Interviewer: The target is a bacterial ribosomal-protein-alanine N-acetyltransferase: MGYKLDKDEIKNGYTTEAVKRGIDIIFNDFKLHRIEANIMPKNKPSLKVVEKLGFYNEGIAYKYLKINGKWEDHIHMVLLNDKV

The starting antibody Fv is: VH: QVQLTESGPGLVAPSQSLSITCTVSGFSLDNTNVHWVRQPPGKGLEWLVVILPGGGAKYNSALKSRLSISKDNSKSQVFLKMNSLQTDDTAMYYCARGASLDYWGQGTTLTVSS VL: DIELTQSPATLSVTPGDSVSLSCRASQSIYALLHWYQQKSHESPRLLIKYASDLESGIPSRFSGSGSGTDFTLSINSVETEDFGMYFCQQSLRPPFTFGGGTKLEIK

The predicted pose of the binder on its target:
Amino acid sequence: MGYKLDKDEIKNGYTTEAVKRGIDIIFNDFKLHRIEANIMPKNKPSLKVVEKLGFYNEGIAYKYLKINGKWEDHIHMVLLNDKV
Amino acid sequence: QVQLTESGPGLVAPSQSLSITCTVSGFSLDNTNVHWVRQPPGKGLEWLVVILPGGGAKYNSALKSRLSISKDNSKSQVFLKMNSLQTDDTAMYYCARGASLDYWGQGTTLTVSS
Amino acid sequence: DIELTQSPATLSVTPGDSVSLSCRASQSIYALLHWYQQKSHESPRLLIKYASDLESGIPSRFSGSGSGTDFTLSINSVETEDFGMYFCQQSLRPPFTFGGGTKLEIK
């Protein structure tokens, strides 16, 4: 059971602290096992935020979503809750 | 404090198999990637493999037929096995963690010699 | 595989000089490039992540720049402890290849 951080939650410029509070709610209040952030490689700010928060690179999904008429690669960044 | 420590046999004959262990502390294998990287004497760095928290792995395709990686999360250990050793597999073998390899072990030397 | 080409292979300088080291990727890796220092008989040490982000504990005389295919590590006013090997690495996709390295040595 997991949660996906969408592009808009990261793109809206949330601080690392705001994202961390969201993670705490998801893991502690909702008891979910997994958070996934699917981030285009060109989105350096989002990659840095999730790496700072302990997400690991689970792999690249080639041509994962079509954005503005172009299929874009995404990196699956994942954080696991090992207490659930 | 984060620490990685490699251990291995040191000297192995050609055609035999390598088994080396990375023991980690200060972080959990349940949520962190661990990579293996080797460095032949006087040469550069060659990325070998990564093991993911869930146990899946991504291999350097040039070595994939000879490599396997596994781990025991409860013992904080990652295991690298390499079959069919040749003299050009002589190198320092490092384990390192994370997407940006922020911590490295001290390395363990493997010499492949008859 | 994504190839990383580092130049020059060797750079001889006097302490106090400012230098730039180049890493070029065979295809775009966006900003997914990391720089490592390796002194003689030591493990590599992360200096810069994501092309330009200075790792905690690394002196501010180190900086990184670039995106796409062309990347630079700069050292302002080289100190004697800076001599050694420098490697770049890409983390876009496996194999997560390293460059061939640049040796920074005393002139």
């Amino acid at each position: 059971m997991g949660y996906k951080l969408d592009k808009d939650e990261i793109k809206n410029g949330y601080t690392t602290e705001a994202v961390k509070r969201g993670i705490d709610i998801i893991f502690n209040d909702f008891k979910l096992h997994r958070i996934e952030a699917n981030i285009m490689p060109k989105n350096k700010p989002s990659l840095k935020v999730v790496e700072k928060l302990g997400f690991y690179n689970e792999g690249i999904a080639y041509k994962y979503l079509k954005i503005n008429g172009k299929w874009e690669d995404h990196i699956h960044m994942v954080l696991l809750n090992d207490k659930v | 404090q984060v620490q990685l420590t490699e251990s291995g046999p040191g000297l192995v004959a050609p055609s035999q198999s390598l088994s080396i262990t990375c023991t980690v502390s200060g972080f959990s294998l349940d949520n962190t990637n661990v990579h293996w990287v080797r460095q032949p004497p006087g040469k550069g760095l060659e990325w070998l493999v990564v093991i993911l928290p869930g146990g899946g792995a991504k291999y350097n395709s040039a070595l994939k037929s000879r490599l396997s990686i596994s781990k025991d999360n409860s013992k904080s250990q990652v295991f690298l096995k390499m079959n069919s050793l040749q003299t050009d597999d002589t190198a320092m073998y490092y384990c390192a963690r994370g997407a940006s390899l922020d911590y490295w072990g001290q390395g363990t030397t493997l010499t492949v010699s008859s | 595989d994504i190839e990383l080409t580092q130049s020059p292979a060797t750079l001889s300088v006097t302490p106090g000089d400012s230098v730039s080291l180049s890493c070029r990727a065979s295809q775009s890796i966006y900003a997914l490039l990391h720089w490592y220092q390796q002194k003689s008989h030591e493990s590599p040490r992360l200096l810069i992540k994501y092309a330009s982000d200075l790792e905690s504990g690394i002196p501010s005389r180190f900086s990184g720049s670039g995106s796409g295919t062309d990347f630079t590590l700069s050292i302002n006013s080289v100190e004697t402890e800076d001599f050694g090997m420098y490697f770049c690495q890409q983390s876009l996709r496996p194999p997560f290849t390293f460059g061939g390295g640049t040796k920074l040595e005393i002139k």

Where do they meet?

Designer: The site spans a target helix carrying K44, K48 and E51, loop residues such as P41 and G54, and strands bearing Y56, L79 and L80. Antibody residues are marked VH or VL, all others are the target's, and numbering is sequential along each chain. Every structure and every shift in binding is computed, with no measurement to confirm it.

Interviewer: What does VH P53→F + VL Y50→R do?

Designer: VH P53 rests against Y56, while VL Y50 lies along K48 and hydrogen-bonds to K44 and E51. Predicted affinity falls sharply. No reliable pose emerges; arginine may be repelled by the lysines, but either swap could be responsible.

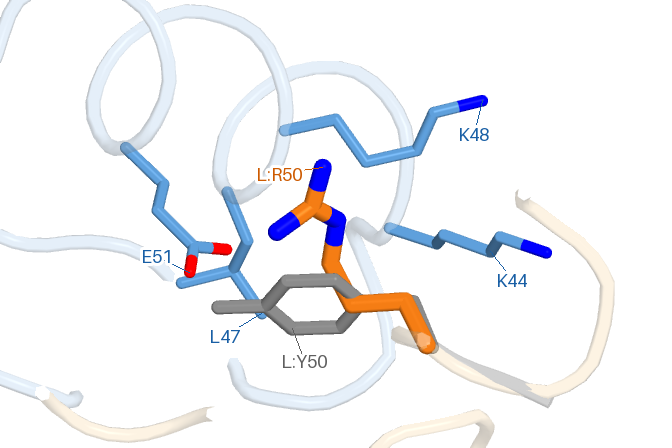
VL Y50→R is overlaid on the earlier pose near K44, L47, K48 and E51, with the old side chain gray, the new orange and the target blue. In every panel, a dashed line is a polar contact in that particular model; the discussion ignores those that don't recur across predictions.

Interviewer: And VH N31→I + VH P53→S + VL Y30→I + VL Y50→H?

Designer: VH N31 grazes G54 and Y56, VL Y30 covers P41 and K42, and the other two sit as before. The predicted loss is large. The placement is uncertain, though removing both tyrosines plausibly costs packing surface.

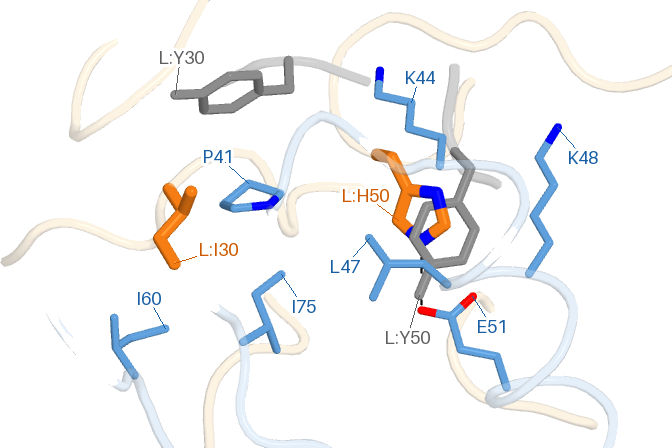
VL Y50→H + VL Y30→I appear with P41, K44, K48 and E51.

Interviewer: What about VL Y30→N + VL D53→Q?

Designer: The tyrosine meets P41 and K42, and the aspartate forms salt bridges with K44 and K48. This design ranks far worse than the start. It finds no dependable pose, perhaps because neutral amides replace neither a ring nor a charge.

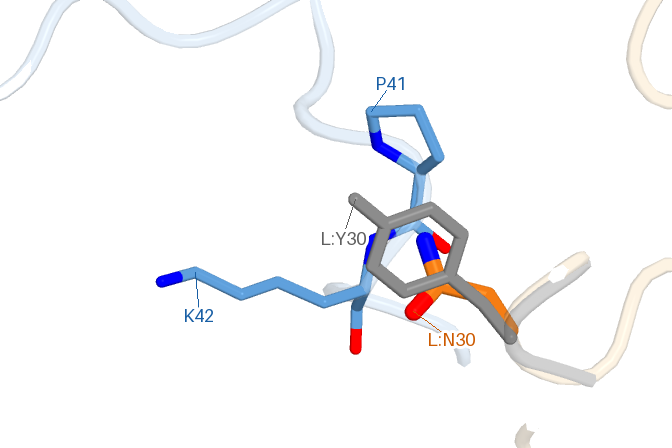
VL Y30→N is overlaid on the earlier pose beside P41 and K42.

Interviewer: How does VH N31→D + VH P53→V fare?

Designer: The asparagine only brushes G54 and Y56, and the proline leans on Y56. Predicted affinity rises, making this the running best. In a shifted pose, VH D31 forms a salt bridge with K20 and a backbone hydrogen bond with G54, while VH V53 nestles against G54 and L79. Charge pairing and nonpolar fit may both contribute.

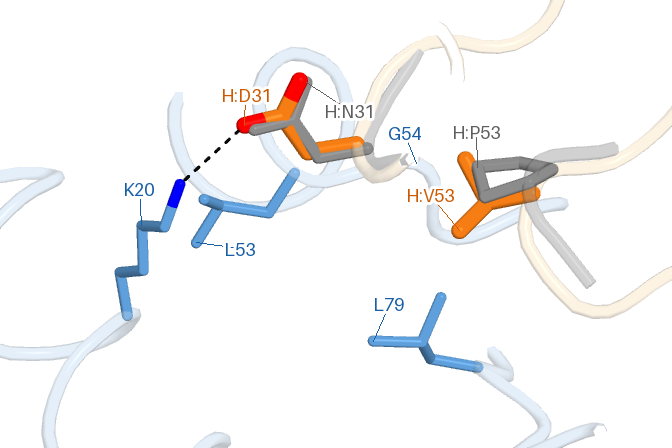
VH N31→D + VH P53→V appear near K20, G54 and L79, with the old binder overlaid on the new pose.

Interviewer: What about VH T32→Y + VH G98→N?

Designer: VH T32 has no stable contact, and VH G98 just reaches E51. The predicted effect is negative. The tyrosine skims K52 and the asparagine settles against E51, contacts that don't explain the loss.

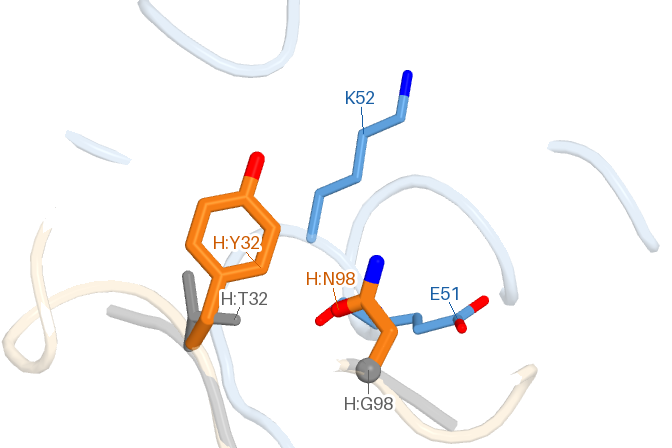
VH G98→N + VH T32→Y are shown with E51 and K52.

Interviewer: And VH N33→H + VL Y50→P?

Designer: VH N33 hydrogen-bonds to the backbone of G54 and F55, and VL Y50 spans the helix from K44 to E51. By the model, this design is far less likely to bind. Its pose is unresolved; histidine may fit the backbone poorly, and proline lacks tyrosine's reach and hydroxyl.

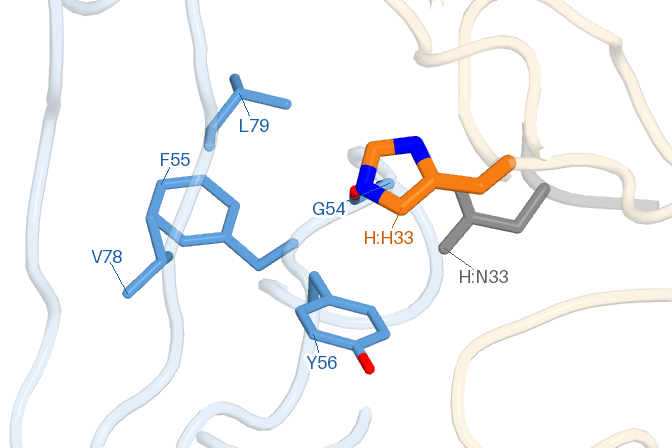
VH N33→H is shown near G54, F55, Y56 and L79.

Interviewer: What comes of VH G54→A + VH G56→N + VL I29→V + VL P94→D?

Designer: Only VH G54 has even slight steady contact, with L80 and D82. There is a predicted gain, and all four swaps join the running best. VH A54 rests on L80, VH N56 grazes it, and VL D94 hydrogen-bonds to Y56; VL V29 makes no lasting contact. The added methyl and hydrogen bond are plausible contributors, though neither is isolated.

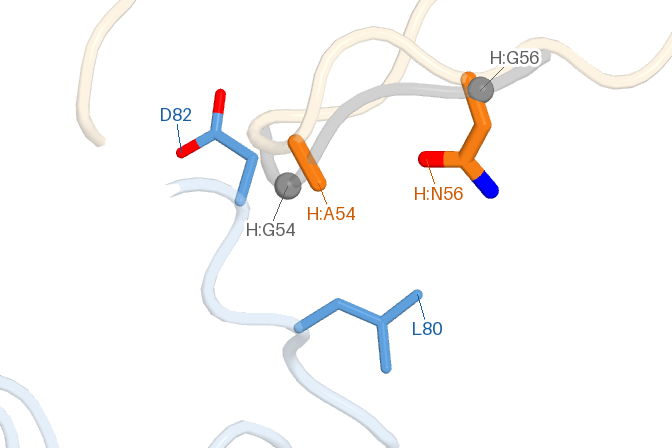
VH G54→A + VH G56→N appear beside L80 and D82.

Interviewer: How about VH A99→S + VL F96→Y?

Designer: VH A99 touches E51 and bonds to it through its own backbone, while VL F96 meets Y56. Predicted affinity is about level, so the running best stays. Both replacements keep their neighbors; losing that backbone bond may offset a new contact between VH V50 and Y56.

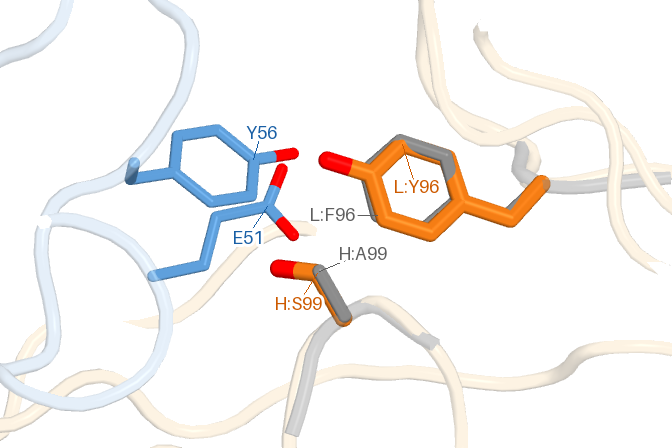
VH A99→S + VL F96→Y appear with E51 and Y56.

Interviewer: And VH A54→M + VL F96→V?

Designer: The alanine sits against L80, the phenylalanine against Y56. The design ranks worse. Methionine also reaches N81, but valine loses Y56, and despite some new contacts elsewhere, backbone bonds from VH A99 and VH S100 to E51 vanish. Losing the aromatic ring may matter, as may crowding by methionine.

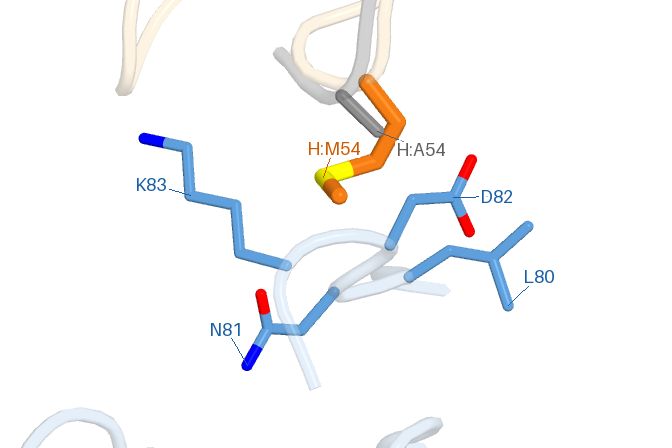
VH A54→M is shown with L80, N81, D82 and K83.

Interviewer: What does VH V53→A + VL L32→E do?

Designer: VH V53 fits against G54 and L79, and VL L32 against I75. Predicted affinity falls steeply. Alanine hardly reaches its neighbors, while glutamate stays on I75, probably an unfavorable place for a charge.

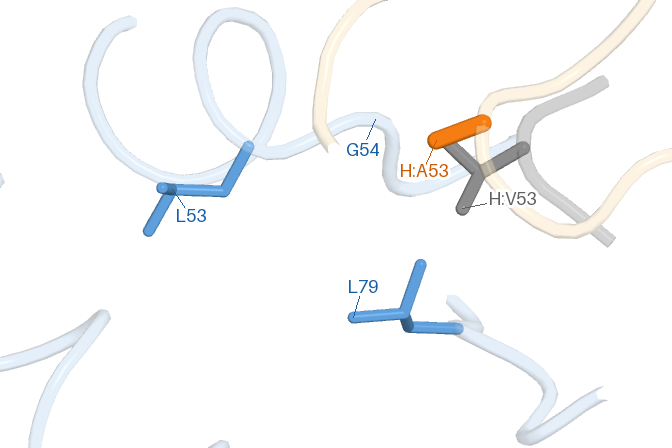
VH V53→A appears near L53, G54 and L79.

Interviewer: And VH V53→D + VL A31→I?

Designer: The valine again starts against G54 and L79, while VL A31 brushes K44. The predicted effect is strongly negative. Isoleucine gains contact with P41 and K44, but aspartate only skims L53, G54 and L79, suggesting that this nonpolar patch disfavors a carboxylate.

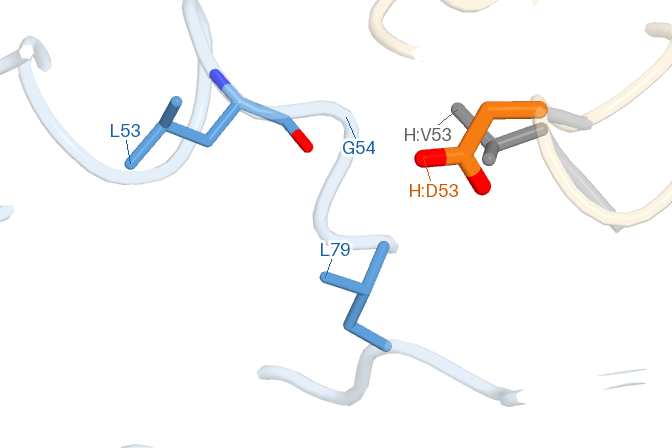
VH V53→D appears near L53, G54 and L79.

Interviewer: What about VL Y30→R + VL S52→K?

Designer: VL Y30 now covers P41, I60 and D73, hydrogen-bonding to the last, and VL S52 hydrogen-bonds to K44. A large predicted loss follows. No trustworthy pose remains; I suspect both the missing ring and repulsion from K44.

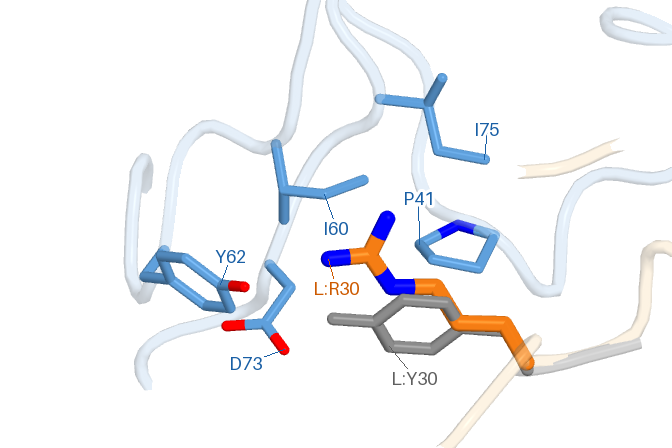
VL Y30→R is overlaid on the earlier pose near P41, I60 and D73.

Interviewer: How does VH D31→N + VH A54→E + VH N56→F + VL S52→R fare?

Designer: VH D31 pairs with K20, VH A54 and more faintly VH N56 touch L80, and VL S52 bonds to K44. It ranks far worse. Phenylalanine lies against L80, but the K20 salt bridge and serine's hydrogen bond disappear. Glutamate meets D82 and arginine approaches K44, so like charges probably add to the cost.

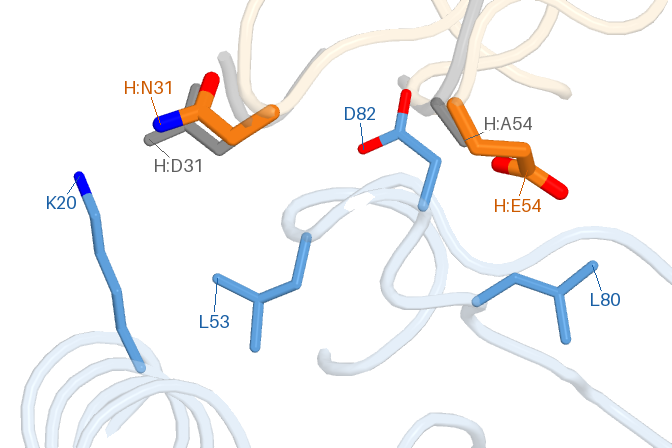
VH D31→N + VH A54→E appear with K20, L80 and D82.

Interviewer: And VH T32→S + VL K49→Y?

Designer: VH T32 now grazes K52, and the framework residue VL K49 lies against K48. Predicted affinity hardly moves, and neither swap is kept. The replacements make the same contacts, which may be why.

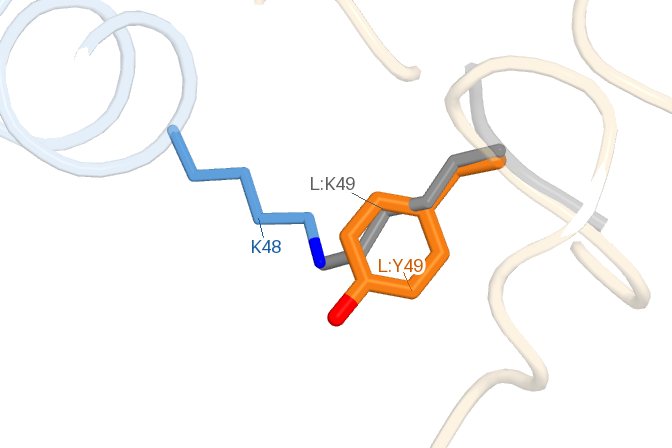
VL K49→Y is shown beside K48.

Interviewer: What comes of VH G98→N + VL A31→V?

Designer: The glycine only just reaches E51, and the alanine K44. Predicted affinity rises, giving a new running best. VH N98 presses against E51, and VL V31 and VL D53 against K44. Closer packing may outweigh the lost backbone bonds to E51 and the like charge of VH D102 nearby. Since VH G98→N ranks worse alongside VH T32→Y, its companion seems to matter.

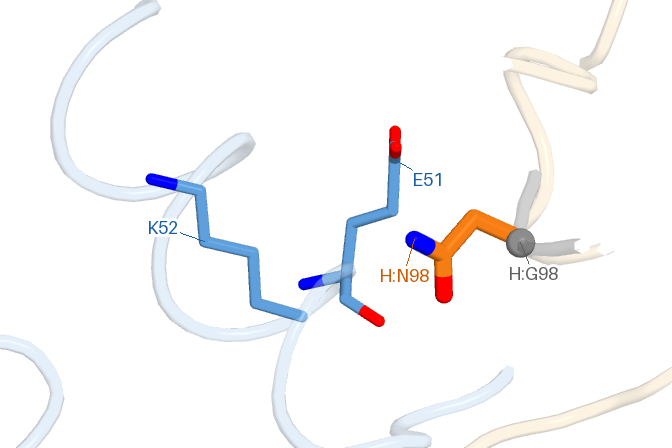
VH G98→N is shown with E51 and K52.

Interviewer: How about VH T32→K + VH V53→T?

Designer: VH T32 skims K52, and VH V53 rests on G54 and L79. The predicted effect is about neutral, so the running best stays. Lysine hydrogen-bonds to the K52 backbone and VH D30 pairs with K83, perhaps balancing threonine's looser fit and the lost bond between VH D31 and G54.

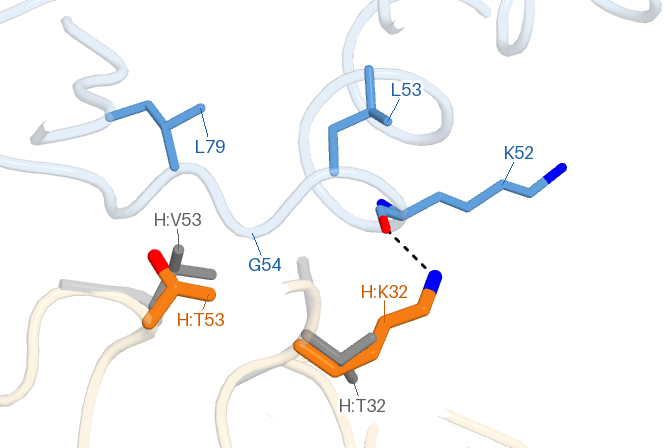
VH V53→T + VH T32→K appear near K52, G54 and L79.

Interviewer: Which design is best overall?

Designer: The one carrying VH N31→D + VH P53→V + VH G54→A + VH G56→N + VH G98→N + VL I29→V + VL A31→V + VL P94→D. It ranks far better than the start, with a confidently predicted interface. Its sequence is: VH: QVQLTESGPGLVAPSQSLSITCTVSGFSLDDTNVHWVRQPPGKGLEWLVVILVAGNAKYNSALKSRLSISKDNSKSQVFLKMNSLQTDDTAMYYCARNASLDYWGQGTTLTVSS VL: DIELTQSPATLSVTPGDSVSLSCRASQSVYVLLHWYQQKSHESPRLLIKYASDLESGIPSRFSGSGSGTDFTLSINSVETEDFGMYFCQQSLRDPFTFGGGTKLEIK

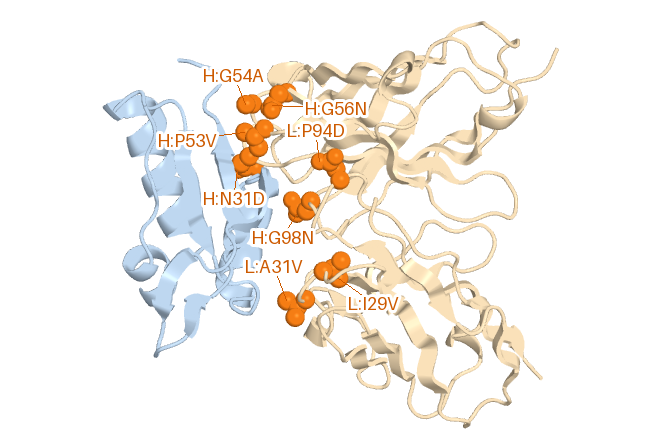
The whole final complex shows the target pale blue, the binder pale orange and the changed side chains as orange spheres.

Interviewer: So what does this target want from a binder?

Designer: Swaps come in groups, so single-position preferences are inferences. Along the helix, the predictions favor tyrosine at VL 50, aspartate at VL 53 facing K44 and K48, and small hydrogen-bonding residues at VL 52 and VH 100, with VL V31 and VH N98 adding packing. Around G54, L79 and L80, they favor VH N33 bonding to the backbone, a compact branched residue at VH 53 and alanine at VH 54, plus VH D31 reaching K20. Elsewhere they favor VL Y30 over P41, nonpolar VL L32 on I75, and VL D94 with an aromatic at VL 96 beside Y56.

They disfavor adding positive charge at VL 50 or VL 52, placing acids against I75, L79 or D82, and stripping the aromatic rings from the interface.